# Antibody mutations against a Microbacterium DUF488 protein

We start with an antibody Fv, a pair of heavy-chain and light-chain variable domains, modelled against a DUF488 domain-containing protein from Microbacterium. All structures and effects on binding here are computed, not measured.

Target: MIGIGYEGLSGDQLVASLKAEGIEVLVDVRLTPLSRKPGLSKRALSAALTAAGIRYVHDRRLGNPKENRSAYADAASEDGVAARARYRELISGGEGADAVRELAALAEEHAVAVLCFEADQTHCHREQVIAAVKEVVTSVLV

Starting design: VH: QVQLVQSGAEVKKPGSSVKVSCKASGGDFKRLRISWVRQAPGQGLEWMGGIALRLDVTNYAQKFQGRVTITADESSAYMELSSLRSEDTAVYYCATAEGKEYRGTLEYWGQGTLVTVSS VL: DIQMTQSPSTLSASVGDRVTITCRASQNIDDYLAWYQQKPGKAPNLLIYKASNLHTGVPSRFSGSGSGTEFTLTISSLQPDDLATYYCQQYYRYSTFGQGTKVEVK

The predicted pose of the binder on its target:
Amino acid sequence: MIGIGYEGLSGDQLVASLKAEGIEVLVDVRLTPLSRKPGLSKRALSAALTAAGIRYVHDRRLGNPKENRSAYADAASEDGVAARARYRELISGGEGADAVRELAALAEEHAVAVLCFEADQTHCHREQVIAAVKEVVTSVLV
Amino acid sequence: QVQLVQSGAEVKKPGSSVKVSCKASGGDFKRLRISWVRQAPGQGLEWMGGIALRLDVTNYAQKFQGRVTITADESSAYMELSSLRSEDTAVYYCATAEGKEYRGTLEYWGQGTLVTVSS
Amino acid sequence: DIQMTQSPSTLSASVGDRVTITCRASQNIDDYLAWYQQKPGKAPNLLIYKASNLHTGVPSRFSGSGSGTEFTLTISSLQPDDLATYYCQQYYRYSTFGQGTKVEVK
Repeated sequence: MIGIGYEGLSGDQLVASLKAEGIEVLVDVRLTPLSRKPGLSKRALSAALTAAGIRYVHDRRLGNPKENRSAYADAASEDGVAARARYRELISGGEGADAVRELAALAEEHAVAVLCFEADQTHCHREQVIAAVKEVVTSVLV
Repeated sequence: QVQLVQSGAEVKKPGSSVKVSCKASGGDFKRLRISWVRQAPGQGLEWMGGIALRLDVTNYAQKFQGRVTITADESSAYMELSSLRSEDTAVYYCATAEGKEYRGTLEYWGQGTLVTVSS
Repeated sequence: DIQMTQSPSTLSASVGDRVTITCRASQNIDDYLAWYQQKPGKAPNLLIYKASNLHTGVPSRFSGSGSGTEFTLTISSLQPDDLATYYCQQYYRYSTFGQGTKVEVK
């Protein structure tokens, strides 16, 4: 399971990267999958991926709330640490925890990529999604 | 149907290491979890650890943490047990299950590998 | 690690008897429990998965029940072919086997 960000990529370049990595399923963890870039909105991305033989899934339960995002830019700051802690709590219970378990089951079956905006995975919540999936595989399975 | 074939029996001295192989066929290897289970003569089953192959996540029973290492390649899983003692004399099994419904259970078993630790 | 306690350790029964084996988990494992049968010199065979689901090809005289911390394997009418040692396995977090129950026929 890998993470991928579309920062600095066109929709066509994103699809090409996913094909090169042998990805079978793209899981979009953006809370709101909107983009002005061609091919990167939910509807456009889904269509391009389907044409390329890649399944598209959007799971808003794994989205990062808007007010929690800006602090991700500086992982070492107190705000950056706190924002990451808030997100970790968010996906540790309720619908978030359900989404993590479902993603883990999918990722054992298929080659999965997790999508958000930032090219640098350390600036995005997708890194925490991937870590949570690996943690669930060591514990309760769905 | 998944089939598991293990490496042959081994005789080892105390303090050495053993590496048992488990070759899988007849299924989608990357979708498997491979568990390692041992059984000392006249004793019960003991889960040692396992690997979720596609995610490359390993888990070990607390008793074996620090002595066991589980790895895999494209079609085989491996279990290495270090600092062997006479109490490690056992039959070592690999086992797996196919499909989401059975995942975590031990549906298919290898034939077992006898490891004898003696001075 | 989650401990699994199996009882009884040895059970002696006649052909046709109803046999019950109990497995207790040290903490909640939901229904992530499997049962295995092992005959001497052979690898174990899966009987029951997810506490109560009969594995393909297993005779219907075998059944499983329970959730949380208390589980039972039942053989409704013991047959000579059922002479074996039975193990429970939790697969909720990592995995742990019970110590086994040897079933003998009188």

Numbering is sequential along each chain. The antibody sits on the target's C-terminal helices and neighbouring loops. Heavy-chain Arg31, Arg33, Arg54 and Arg103 gather around target Glu108 and Glu109, while heavy-chain Leu55 and Val57 rest against target Val137. Light-chain tyrosines meet the target's tail.

Each design is compared with the best so far, the working design.

## 1. Heavy-chain Arg33Met

What happens when methionine replaces this CDR-H1 arginine?

Result: The modelled interaction gets much weaker. Arg33 forms a salt bridge with target Glu108 and packs against target Leu141. Methionine is long but uncharged, so it cannot keep the bridge, and no reliable pose emerges.

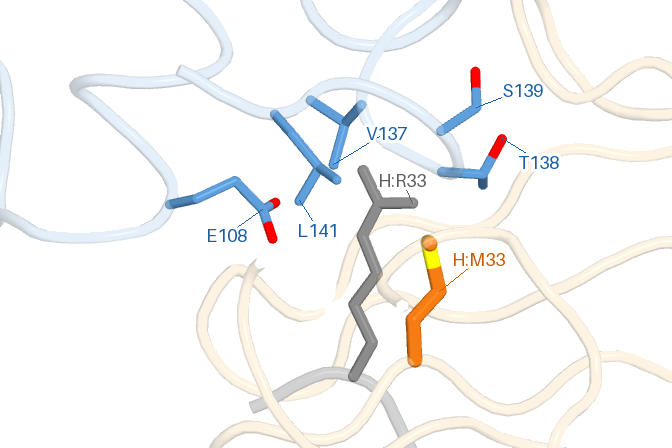
Heavy-chain Arg33Met near target Glu108 and Leu141, with the old side chain gray, the new one orange and target residues blue. Here and below, any dashes link polar atoms that lie close in one sampled model; some don't hold up in repeat predictions, and the text doesn't count them.

## 2. Heavy-chain Leu55Arg

How does arginine fare at this CDR-H2 position?

Result: Predicted binding weakens sharply. Leu55 lies against target Ala107, Glu108 and Val137, whereas the variant has no dependable placement. Despite the nearby glutamate, this largely nonpolar patch probably suits a bulky charged group poorly.

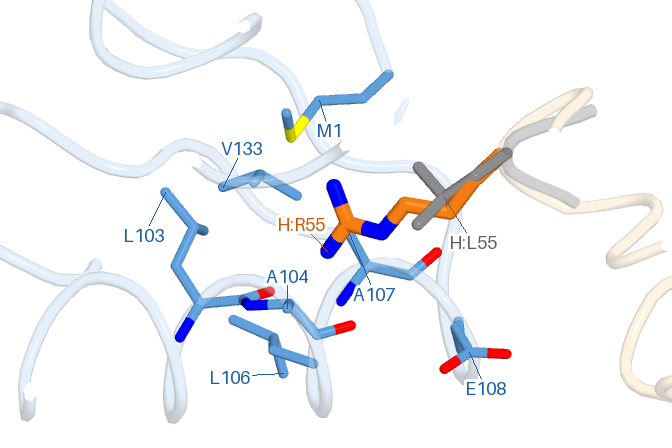
Heavy-chain Leu55Arg laid onto the earlier pose, near target Ala107 and Glu108.

## 3. Heavy-chain Arg33Asn

What does asparagine do at this CDR-H1 site?

Result: The modelled interaction is far weaker, and the pose is uncertain. Short and neutral, asparagine probably replaces neither the bridge to target Glu108 nor the packing against target Leu141.

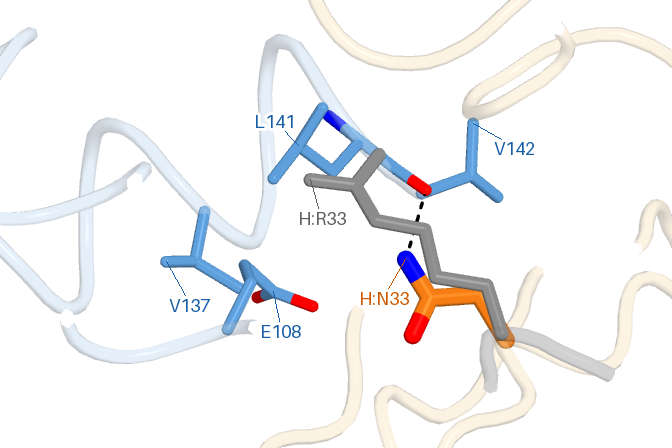
Heavy-chain Arg33Asn near target Glu108 and Leu141.

## 4. Heavy-chain Lys30Arg + Arg33Tyr

What follows from changing these CDR-H1 residues together?

Result: The modelled interaction gets weaker. The pose shifts, and Tyr33 meets target Val137 and Thr138 instead of Glu108 and Leu141. Position 30 loses its faint contact with target Glu108.

Heavy-chain Asn59 and Arg103 gain hydrogen bonds to the target backbone, but heavy-chain Arg31 and Arg54 lose contacts with target Glu109. The lost salt bridge at position 33 may contribute, though neither mutation is tested alone.

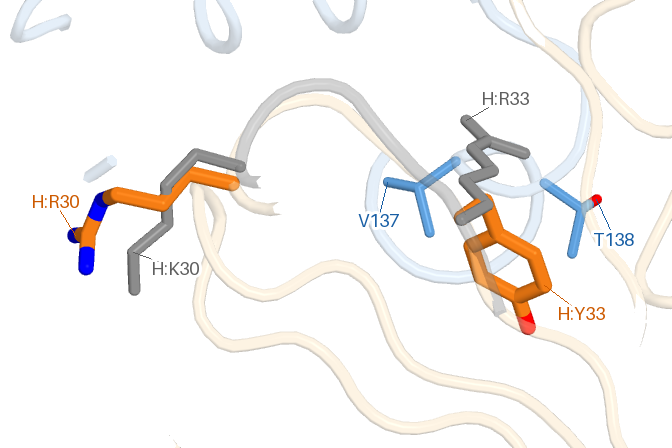
Heavy-chain Lys30Arg + Arg33Tyr near target Val137 and Thr138, with the old binder laid onto the new pose.

## 5. Heavy-chain Arg103Tyr

How does an aromatic ring fare at this CDR-H3 position?

Result: A large loss in predicted binding follows. Tyrosine packs against target Ala104, Ala105, Glu108 and Val140 and hydrogen-bonds to Glu108, but arginine's salt bridges to target Glu108 and Glu109 are gone. Charge pairing appears to matter more here than broader packing.

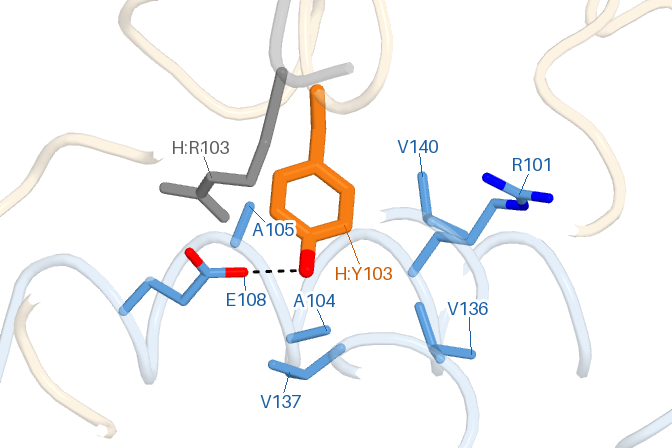
Heavy-chain Arg103Tyr near target Ala104, Glu108 and Val140, with the old binder laid onto the new pose.

## 6. Light-chain Arg93Ser

What if this CDR-L3 arginine becomes a small polar residue?

Result: The modelled interaction is essentially unchanged, and the mutation is not kept. Arg93 only grazes target Thr138 and Ser139, and serine still grazes the latter, so there seems little to lose.

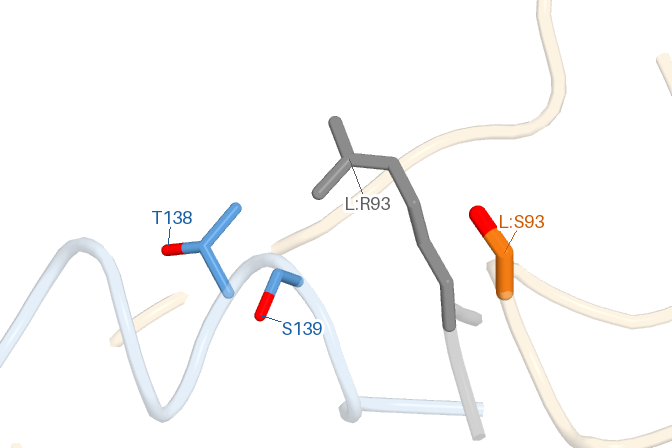
Light-chain Arg93Ser near target Thr138 and Ser139.

## 7. Heavy-chain Arg33Lys

What happens with lysine at this CDR-H1 site?

Result: The modelled interaction becomes much weaker, with no trustworthy pose. Positive charge alone is therefore not enough. Arginine's longer reach and flat guanidinium group, which donates several hydrogen bonds, may be what lets it engage both target Glu108 and Leu141.

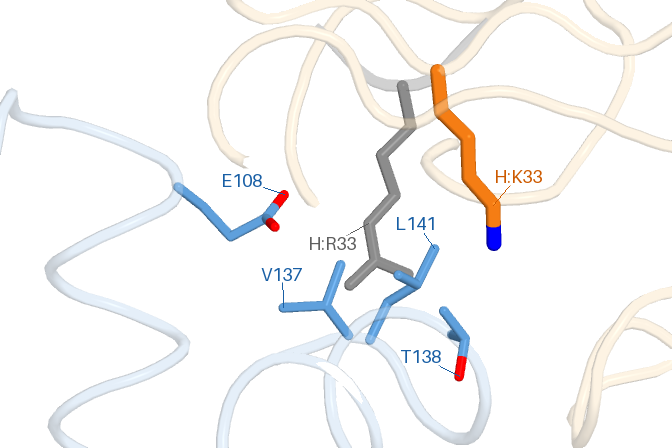
Heavy-chain Arg33Lys near target Glu108 and Leu141.

## 8. Heavy-chain Lys30Asp

What does reversing this CDR-H1 charge do?

Result: Predicted binding weakens. Both side chains merely brush target Glu108, so the contacts offer no explanation. Longer-range repulsion from the target's glutamates is one possibility.

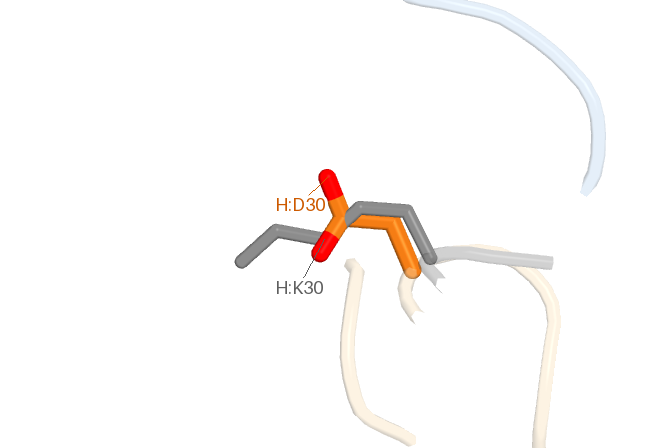
Heavy-chain Lys30Asp, with no target residue close enough to draw.

## 9. Heavy-chain Arg54Gly + Val57Met

How does CDR-H2 respond to this pair?

Result: The modelled interaction weakens greatly, and no convincing pose is found. Arg54 hydrogen-bonds to the backbone of target Glu108 and Glu109, while Val57 packs against target Lys134 and Val137. Glycine removes the hydrogen-bonding side chain and methionine may crowd the helix, but their effects cannot be separated.

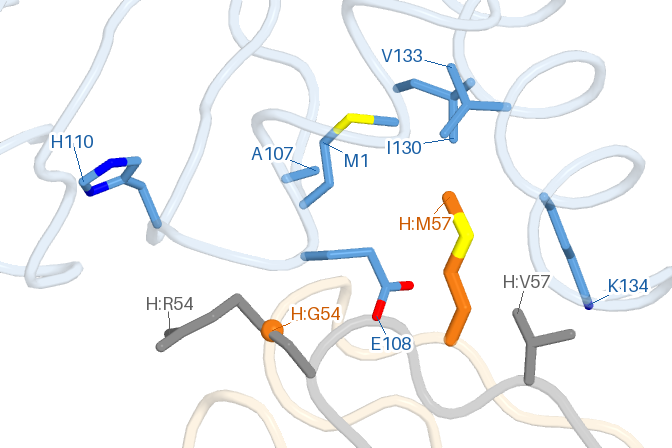
Heavy-chain Arg54Gly + Val57Met near target Glu108, His110 and Lys134.

## 10. Heavy-chain Leu53Val

What comes of shortening this CDR-H2 side chain?

Result: The modelled interaction gets stronger, and this becomes the working design. Neither residue touches the target consistently, and heavy-chain Arg103 even loses its packing against target Glu108. The contacts leave the gain unexplained, although valine might help shape the loop.

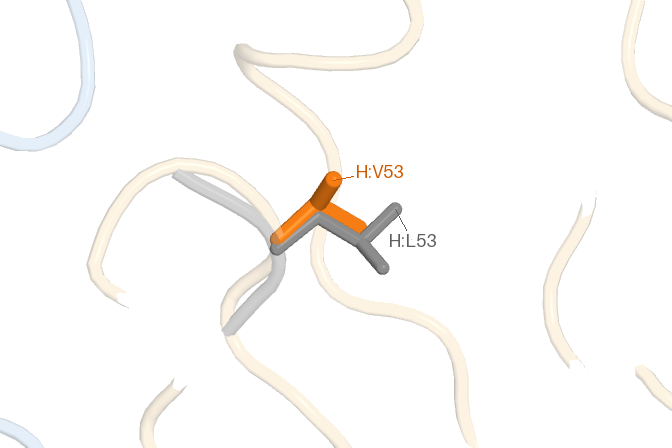
Heavy-chain Leu53Val, with no target residue close enough to draw.

## 11. Heavy-chain Leu106Phe + light-chain Arg93Glu

What happens when CDR-H3 and CDR-L3 change together?

Result: Predicted binding strengthens, and both mutations join the working design. Phe106 packs against the target's terminal Val142, whereas leucine made no steady contact. Glu93 gives up arginine's faint contact with target Ser139.

Heavy-chain Ala52 now packs against target Leu141, and heavy-chain Asn59 hydrogen-bonds to that residue's backbone. A snugger fit around the nonpolar tail is plausible, but neither mutation can take the credit alone.

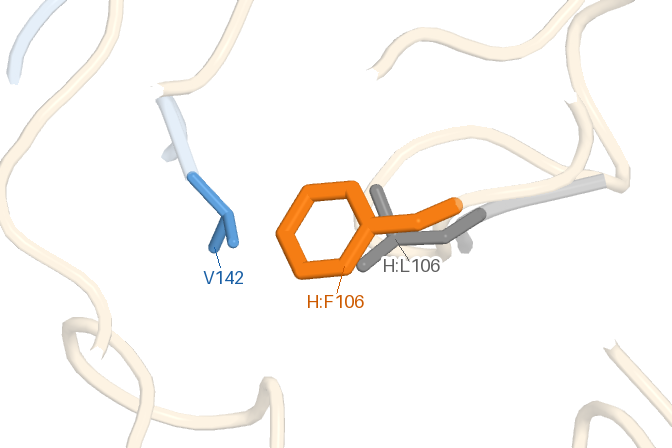
Heavy-chain Leu106Phe beside target Val142.

## 12. Heavy-chain Arg31Trp + Gly104Asp

How does this CDR-H1 and CDR-H3 pair fare?

Result: The modelled interaction is much weaker, without a reliable pose. Tryptophan cannot reproduce Arg31's salt bridge to target Glu109. Aspartate adds bulk and negative charge where glycine just brushes target Val142. Either or both could be responsible.

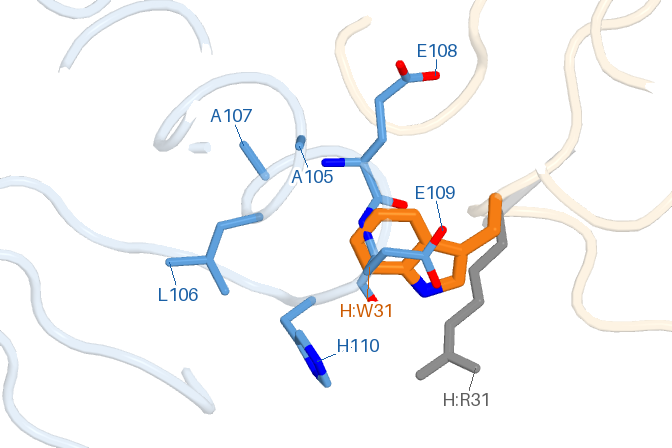
Heavy-chain Arg31Trp laid onto the earlier pose, near target Glu108 and Glu109.

## 13. Light-chain Tyr94Lys

What does lysine do in place of this CDR-L3 ring?

Result: The modelled interaction strengthens, so Lys94 enters the working design. By now Tyr94 only skims target Val142, as does lysine. Neighbouring light-chain Ser95 gains hydrogen bonds to that valine's backbone, while heavy-chain Ser35 and light-chain Tyr91 lose their contacts with it. Removing the ring may let the tail settle differently.

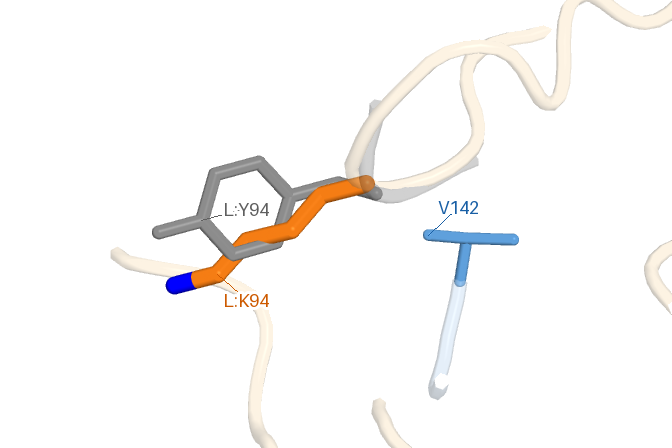
Light-chain Tyr94Lys beside target Val142.

## 14. Light-chain Lys94Asn

And what about asparagine at the same CDR-L3 position?

Result: Predicted binding stays about level, and lysine is retained. Asn94 lightly touches target Leu141 as well as Val142, and heavy-chain Asn59 loses a hydrogen bond to the backbone of target Thr138. This suggests the preceding gain does not depend on positive charge.

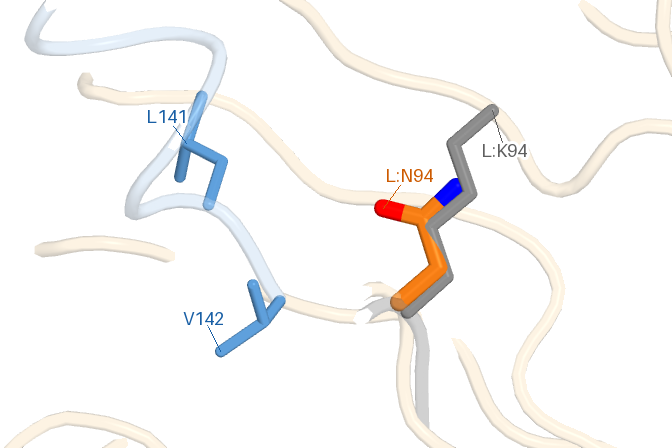
Light-chain Lys94Asn near target Leu141 and Val142.

## 15. Heavy-chain Arg33Ile + Arg54Asn

What follows when these CDR-H1 and CDR-H2 arginines both change?

Result: The modelled interaction gets far weaker. Ile33 still packs against target Leu141 but cannot bridge to Glu108. Asn54 hydrogen-bonds to the backbone of target Ala107 and His110 instead of Glu108 and Glu109, and heavy-chain Arg103 loses its bridge to target Glu109. The pair probably unravels the network around the glutamates.

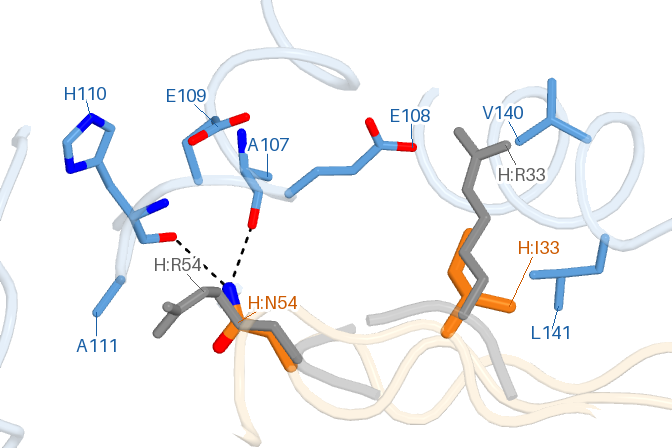
Heavy-chain Arg33Ile + Arg54Asn near target Glu108, His110 and Leu141.

## What this target wants

The best design carries heavy-chain Leu53Val + Leu106Phe and light-chain Arg93Glu + Tyr94Lys. Its modelled interaction is much stronger than the starting design's, and its interface is predicted with confidence.

Final design: VH: QVQLVQSGAEVKKPGSSVKVSCKASGGDFKRLRISWVRQAPGQGLEWMGGIAVRLDVTNYAQKFQGRVTITADESSAYMELSSLRSEDTAVYYCATAEGKEYRGTFEYWGQGTLVTVSS VL: DIQMTQSPSTLSASVGDRVTITCRASQNIDDYLAWYQQKPGKAPNLLIYKASNLHTGVPSRFSGSGSGTEFTLTISSLQPDDLATYYCQQYYEKSTFGQGTKVEVK

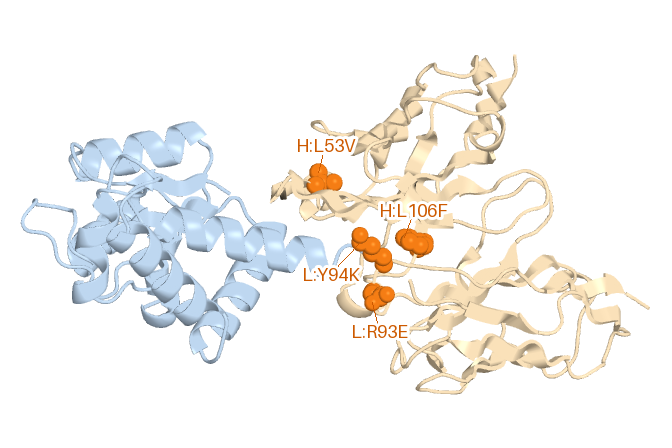
The final complex, with the target pale blue, the binder pale orange and side chains that differ from the start as orange spheres.

The predictions favor heavy-chain arginines around target Glu108 and Glu109. Arg33 has the clearest case, since even lysine cannot stand in for it, and Arg103 far outperforms tyrosine. Arg31 and Arg54 also look worth keeping, though they change only in paired mutations.

Near target Ala107 and Val137, the predictions favor the nonpolar packing of heavy-chain Leu55, with Val57 alongside. Around the tail, the favored design packs heavy-chain Trp47 and Ala52 against target Leu141, while heavy-chain Asn59 and light-chain Ser95 hydrogen-bond to the tail's backbone. Valine suits heavy-chain 53, lysine or asparagine suits light-chain 94, and heavy-chain Phe106 with light-chain Glu93 is favored as a pair.

The predictions argue against trading salt bridges for packing, placing arginine at heavy-chain 55, or putting aspartate at heavy-chain 30.